# Mutating a nanobody against ribosomal protein mL53

The target is large ribosomal subunit protein mL53 from Dothideomycetes.

Target sequence: MLTKYITTVTTSFSPFNPRSGKTARTFLAMLPPNARADGMTIDVKLLPRAQMNLPATLGLKFKDGKELKLDLEKLKIREIQNEVDRHSRTLKRKEDLTGN

Starting nanobody, numbered sequentially rather than by an antibody scheme: EVQLVESGGRLVRTGGSLRLSCAASGDPGIIPLMGWFRQAPGKEREVVAEIFIVNGVTLHADFVKGRFTISRDNAKNTVYLQMNSLKPEDTAVYYCAAIVNTDRAQGLEHWGQGTQVTVSS

Every structure and binding effect described here is inferred by computation, and none is measured.

## F52K + N55L

What happens when the binder's CDR2 loop takes F52K + N55L? Predicted affinity falls far below that of the starting design, our baseline. Binder F52 lies against target R25, L28 and A29, while binder N55 hydrogen-bonds to the backbone of target L28 and L31. The mutant has no reliable modelled pose, but lysine plausibly repels target R25, and leucine's side chain cannot form hydrogen bonds.

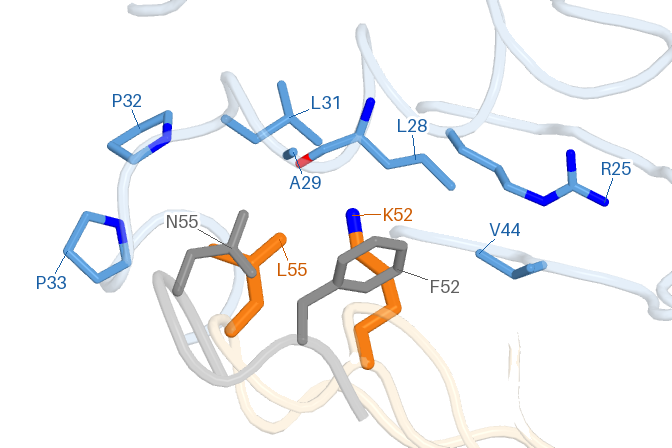
F52K + N55L near target R25, L28, A29 and L31, with old side chains gray, new ones orange and target residues blue. In every panel, a dashed line is a polar contact in that particular model; the description keeps to bonds found in a majority of the models.

## E50A + L59D

Can the binder give up one acid and gain another through E50A + L59D? The predicted effect is strongly negative. Binder position 50 loses its salt bridge to target R25 and its contact with P15, meeting L46 instead. Binder D59 keeps target V44 and hydrogen-bonds to the L46 backbone, but loses L28, and the pose shifts. Both the broken charge pair and the acid in a nonpolar patch could be costly.

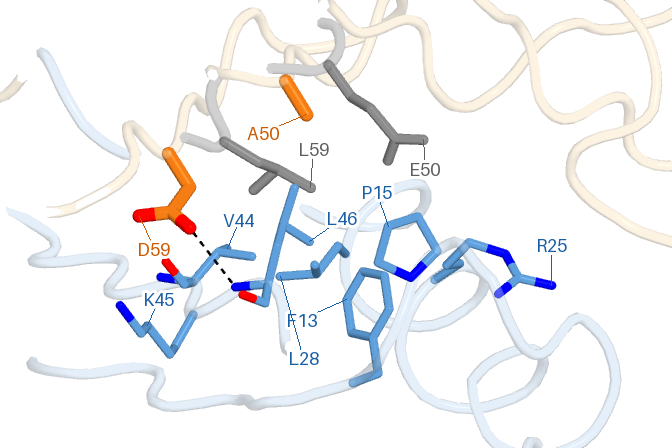
E50A + L59D with target P15, R25, L28, V44 and L46.

## N55Y + L59G

How does N55Y + L59G fare, enlarging one side chain and removing another? It underperforms the baseline in silico. Binder Y55 still bonds to the target backbone at L28, but no longer at L31, and G59 only grazes target V44 and L46. New framework contacts with target P48 and R49 apparently cannot repay these losses.

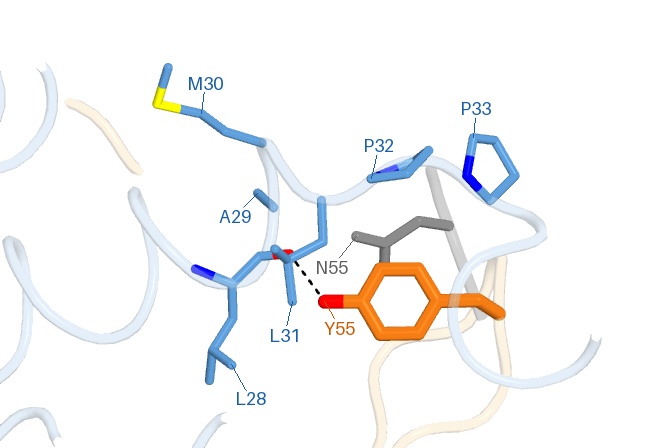
N55Y beside the target stretch from L28 to P33.

## T58A + G107S

Do mutations as small as T58A + G107S matter? Predicted affinity rises, and this mutant becomes the baseline. Binder position 58 bonds to target R36 through its own backbone, so alanine preserves the link. In CDR3, binder S107 brushes target P18, where glycine has no lasting contact. These small differences do not explain the gain, and neither mutation can be credited alone.

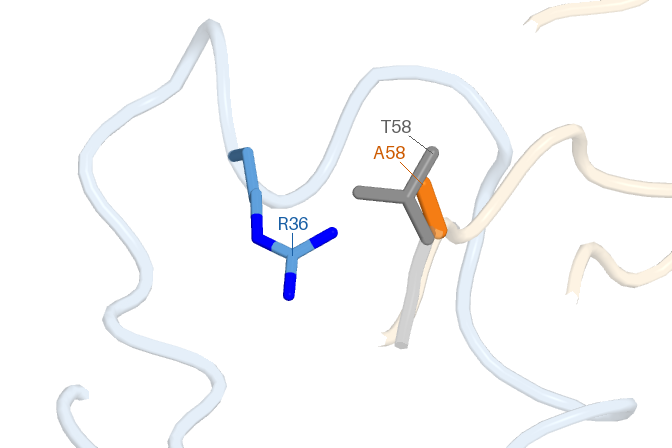
T58A next to target R36.

## F52M + I99L

What about exchanging hydrophobic residues with F52M + I99L? The pair is predicted to be harmless but no better, so the baseline stays. Binder M52 covers target R25, L28 and A29 as phenylalanine does, and binder L99 rests on R25, which isoleucine hardly reaches. This suggests that position 52 needs nonpolar bulk more than an aromatic ring.

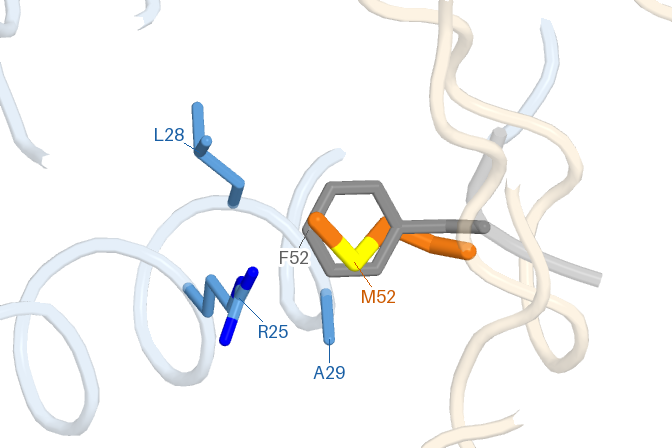
F52M against target R25, L28 and A29.

## E50W + N55W

Is there room for the tryptophans of E50W + N55W? Predicted affinity falls steeply, and no dependable pose emerges. In the baseline, binder E50 pairs with target R25, and binder N55 bonds to the backbone of target L28, A29 and L31. Tryptophan supplies neither the charge nor the compact amide, and probably crowds these sites.

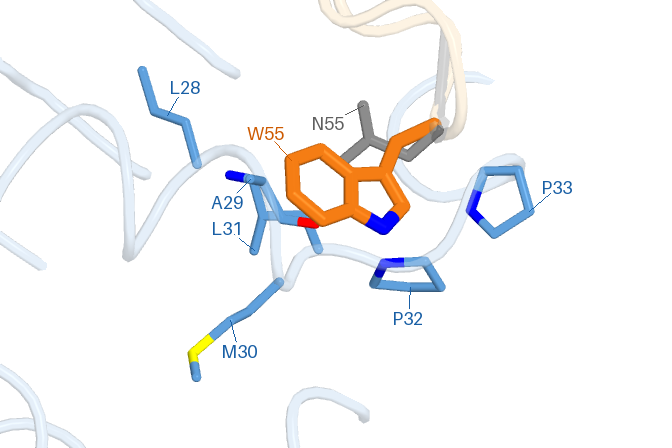
N55W laid onto the baseline pose, beside target L28 through P33.

## L33E + N55Y + D103E

Where does L33E + N55Y + D103E take the design? It is predicted to be very harmful, leaving the binder's placement uncertain. Baseline L33 leans on target R25, and the backbone of binder D103 bonds to target K22. Glutamate may look attractive near such basic residues, but any attraction seems outweighed, perhaps by losing the leucine's packing or the asparagine's hydrogen bonds.

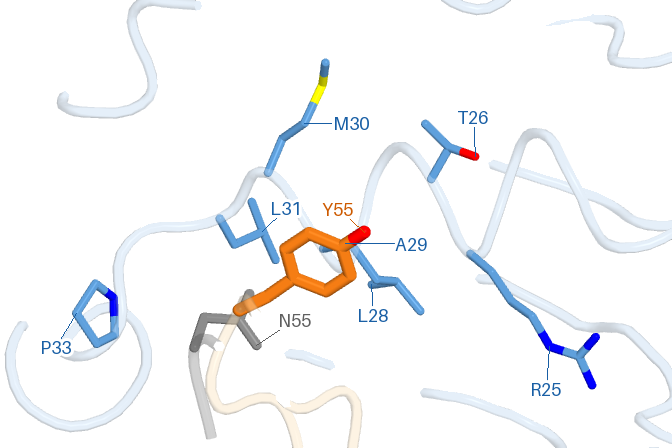
N55Y superimposed on the baseline pose, near target R25, L28, A29, L31 and P33.

## N55F + A58D

What should we expect from N55F + A58D? The mutant underperforms by a wide margin in silico and cannot be placed with confidence. Binder A58 holds target R36 through a backbone bond that aspartate could in principle retain. Phenylalanine, however, cannot reproduce the side-chain hydrogen bonds of binder N55, making it the likelier cause, though the pair does not isolate it.

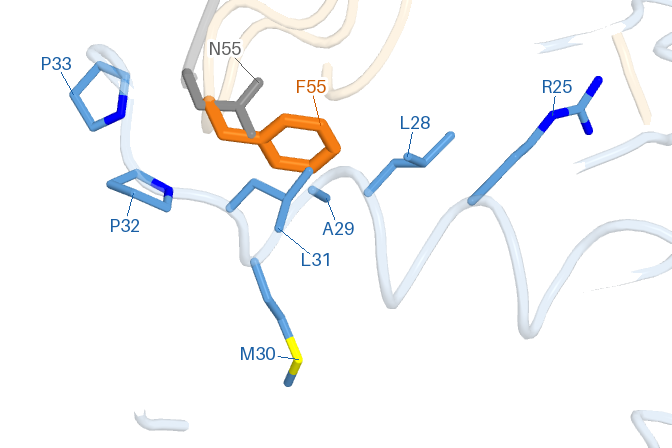
N55F set onto the baseline pose, with target L28, A29, L31 and P33.

## A105F + S107I

Does adding hydrophobic bulk to CDR3 with A105F + S107I change anything? Predicted affinity holds about level, and neither mutation is kept. Before and after, binder position 105 only skims target P18 and K22, and position 107 skims P18. Larger side chains presumably earn little unless they settle against the target.

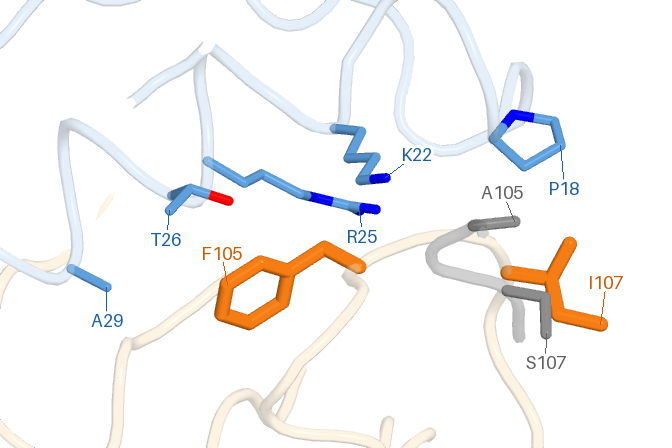
A105F + S107I near target P18 and K22, with the old binder laid onto the mutant's pose.

## L59W + Q106S

How does the complex respond to L59W + Q106S? The predicted effect is negative and large, with no trustworthy pose. Baseline L59 fits against target L28, V44 and L46, where tryptophan may be too broad. Binder Q106 lies along target K22 and R25 and hydrogen-bonds to R25, a reach that serine lacks. Either mutation could be responsible.

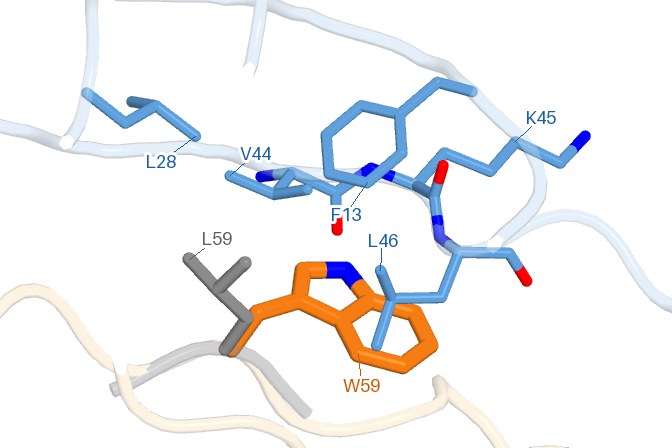
L59W overlaid on the baseline pose, among target F13, L28, V44 and L46.

## N55D + Q106T

Suppose both replacements stay polar, as in N55D + Q106T: what then? Predicted affinity falls sharply, and the binding geometry is unresolved. Binder N55 probably donates its hydrogen bonds to target backbone carbonyls, which aspartate, despite its similar shape, would tend to repel. Threonine also shortens the binder side chain that reaches target K22 and R25.

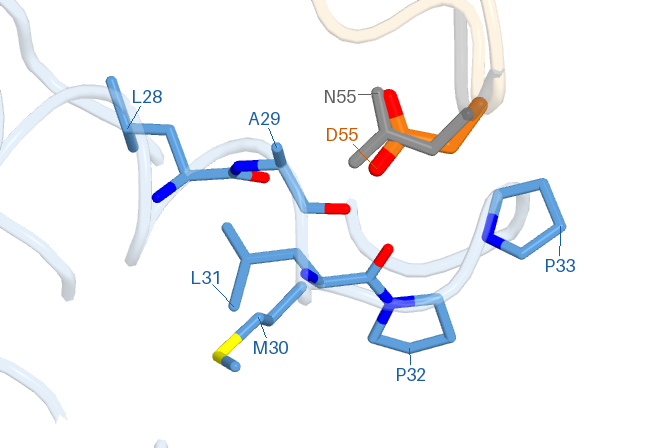
N55D placed on the baseline pose, alongside target L28 through P33.

## V54L + R104W + L108Y

What comes of combining V54L + R104W + L108Y? This mutant outperforms the baseline in silico and replaces it. Binder R104 scarcely meets target K22, whereas W104 spreads across target K22, R25, T26 and A29 and bonds to R25 through its backbone. A broad, neutral ring plausibly suits this basic helix better than another positive charge.

Binder position 54 has no persistent contact either way, and position 108 trades packing on target F16 for a light touch on R25. The contacts point to tryptophan, but the gain belongs to the set.

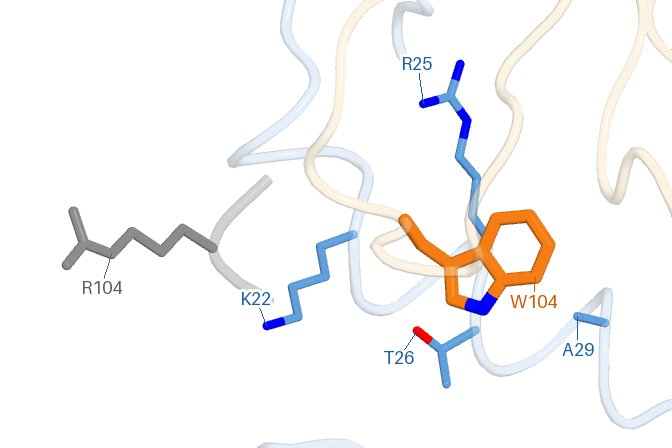
R104W with target K22, R25, T26 and A29, the old binder laid onto the mutant's pose.

## F52N + V57I

Which way does F52N + V57I tip the balance? It is predicted to be harmful. Binder I57 sits more firmly on target L31 and I42 than valine does, but binder N52 gives up target R25 and L28 and only brushes A29. Losing nonpolar cover on that helix probably costs more than isoleucine adds.

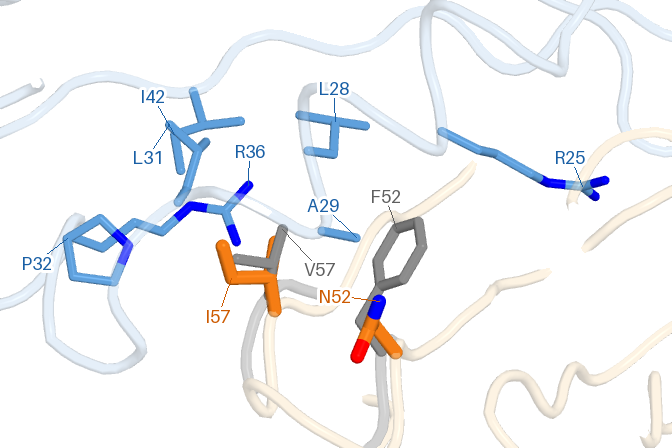
F52N + V57I with target R25, L28, A29, L31 and I42.

## L59Y + I99P

How do the rings introduced by L59Y + I99P affect the design? The predicted effect is roughly neutral, so the baseline stands. Binder Y59 covers target F13, L28, V44 and L46 just as leucine does, suggesting that this patch accepts a single aromatic ring. Binder P99 forfeits only a marginal contact with target R25. Elsewhere, binder D62 gains a salt bridge to target K45, while binder W104 loses its packing on target K22.

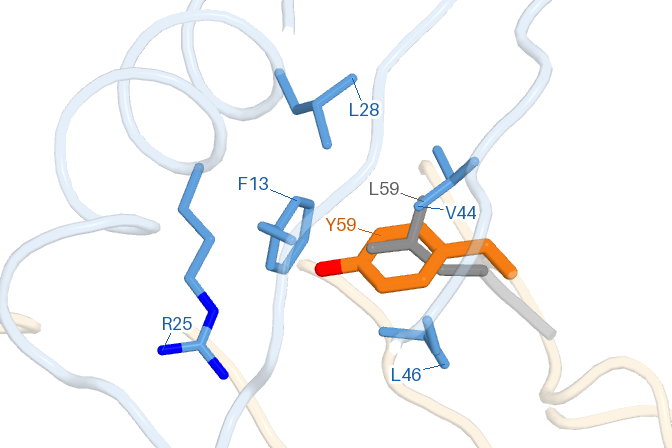
L59Y among target F13, L28, V44 and L46.

## Q106G + S107G

What if Q106G + S107G removes neighboring CDR3 side chains altogether? The pair is predicted to be helpful and joins the baseline. Both glycines merely graze target P18, and the backbone bond from binder Q106 to target R25 disappears, but binder W104 gains a hydrogen bond to target T26. A more flexible loop may let the tryptophan settle better.

The earlier mutants that shorten Q106 also alter position 55 or 59, and they lack W104, so they do not show that glutamine is essential.

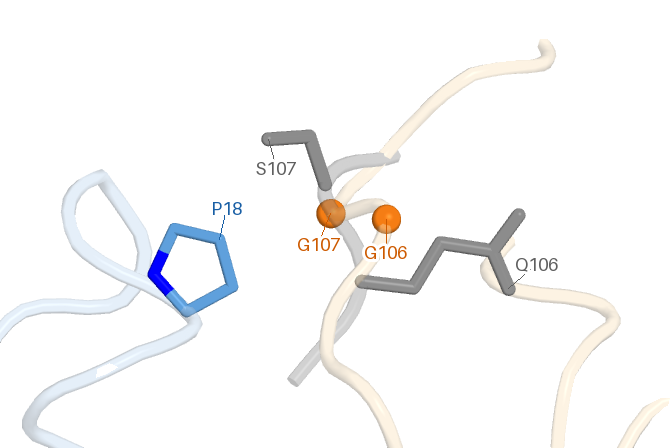
Q106G + S107G beside target P18.

## A58Q + I99Y + D103Q

What do the longer side chains of A58Q + I99Y + D103Q bring? Predicted affinity falls. Binder Q58 keeps the backbone bond to target R36, while binder Y99 and Q103 stay at the fringe of the interface. The mutated sites offer little explanation, although binder N55 loses packing on target A29 and binder L59 loses target F13, which may reflect a poorer overall fit.

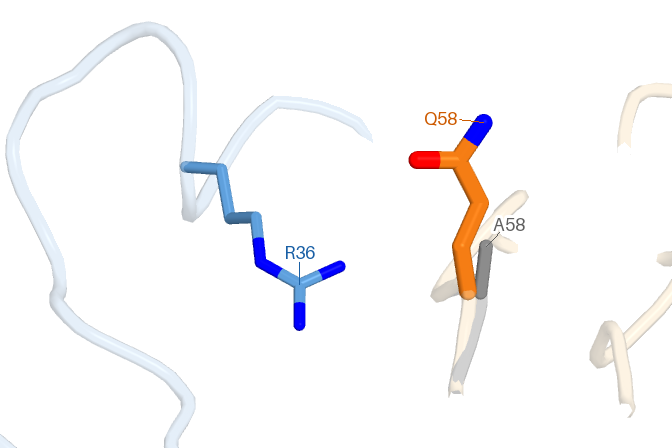
A58Q next to target R36.

## A58W + D103E

How does A58W + D103E compare with the baseline? It underperforms in silico and is set aside. Binder W58 keeps the backbone bond and adds packing on target R36, and binder E103, like aspartate, hardly reaches target K22. Meanwhile, binder K65 loses its hydrogen bond to the backbone of target V44. A contact gained in one place may come at a price in another.

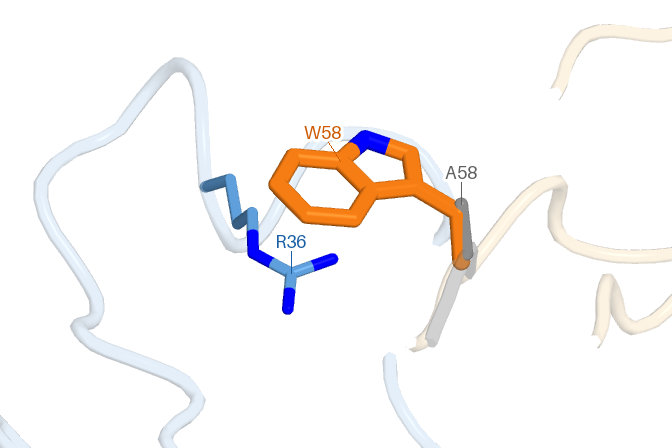
A58W alongside target R36.

## The design and its interface

The best design overall carries V54L + T58A + R104W + Q106G + L108Y, with position 107 back at its original glycine. Its predicted affinity is far above that of the start, and its interface is modelled with confidence.

Its sequence is: EVQLVESGGRLVRTGGSLRLSCAASGDPGIIPLMGWFRQAPGKEREVVAEIFILNGVALHADFVKGRFTISRDNAKNTVYLQMNSLKPEDTAVYYCAAIVNTDWAGGYEHWGQGTQVTVSS

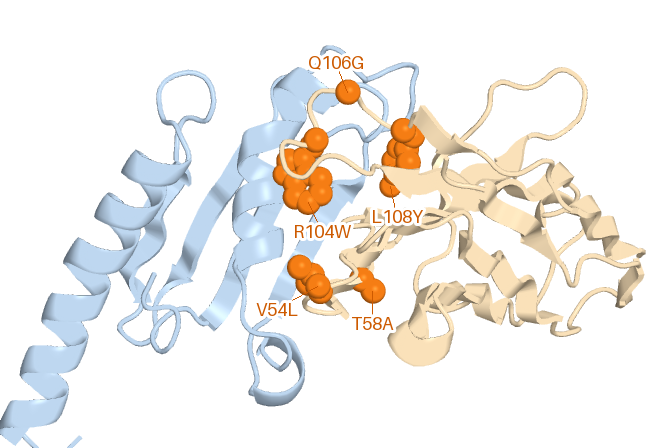
The whole complex, with the target pale blue, the binder pale orange and side chains that differ from the start as orange spheres.

What, then, does this target want from a binder? Around the target helix bearing R25, the predictions favor an acid at binder position 50 for the salt bridge, accompanied by nonpolar bulk: leucine at 33, phenylalanine or methionine at 52, and tryptophan at 104, with glycines at 106 and 107. At binder position 55 they favor asparagine, whose amide bonds to the backbone of target L28, A29 and L31. Every mutant that replaces it underperforms in silico, although each carries other mutations too.

On the target's hydrophobic patch of F13, L28, V44 and L46, the predictions favor leucine or tyrosine at binder position 59. Alanine suffices at binder position 58, which holds target R36 through its backbone. The framework contributes as well, with binder F37 and V47 lying against target F16 and binder K65 pairing with target D43.

With the caution that all mutations come in groups, the predictions disfavor removing the binder's acid at 50, placing lysine or asparagine at 52, replacing N55, enlarging 58, or putting glycine, aspartate or tryptophan at 59. Extra bulk at positions that only skim the target, such as 105 and 107, brings no predicted benefit.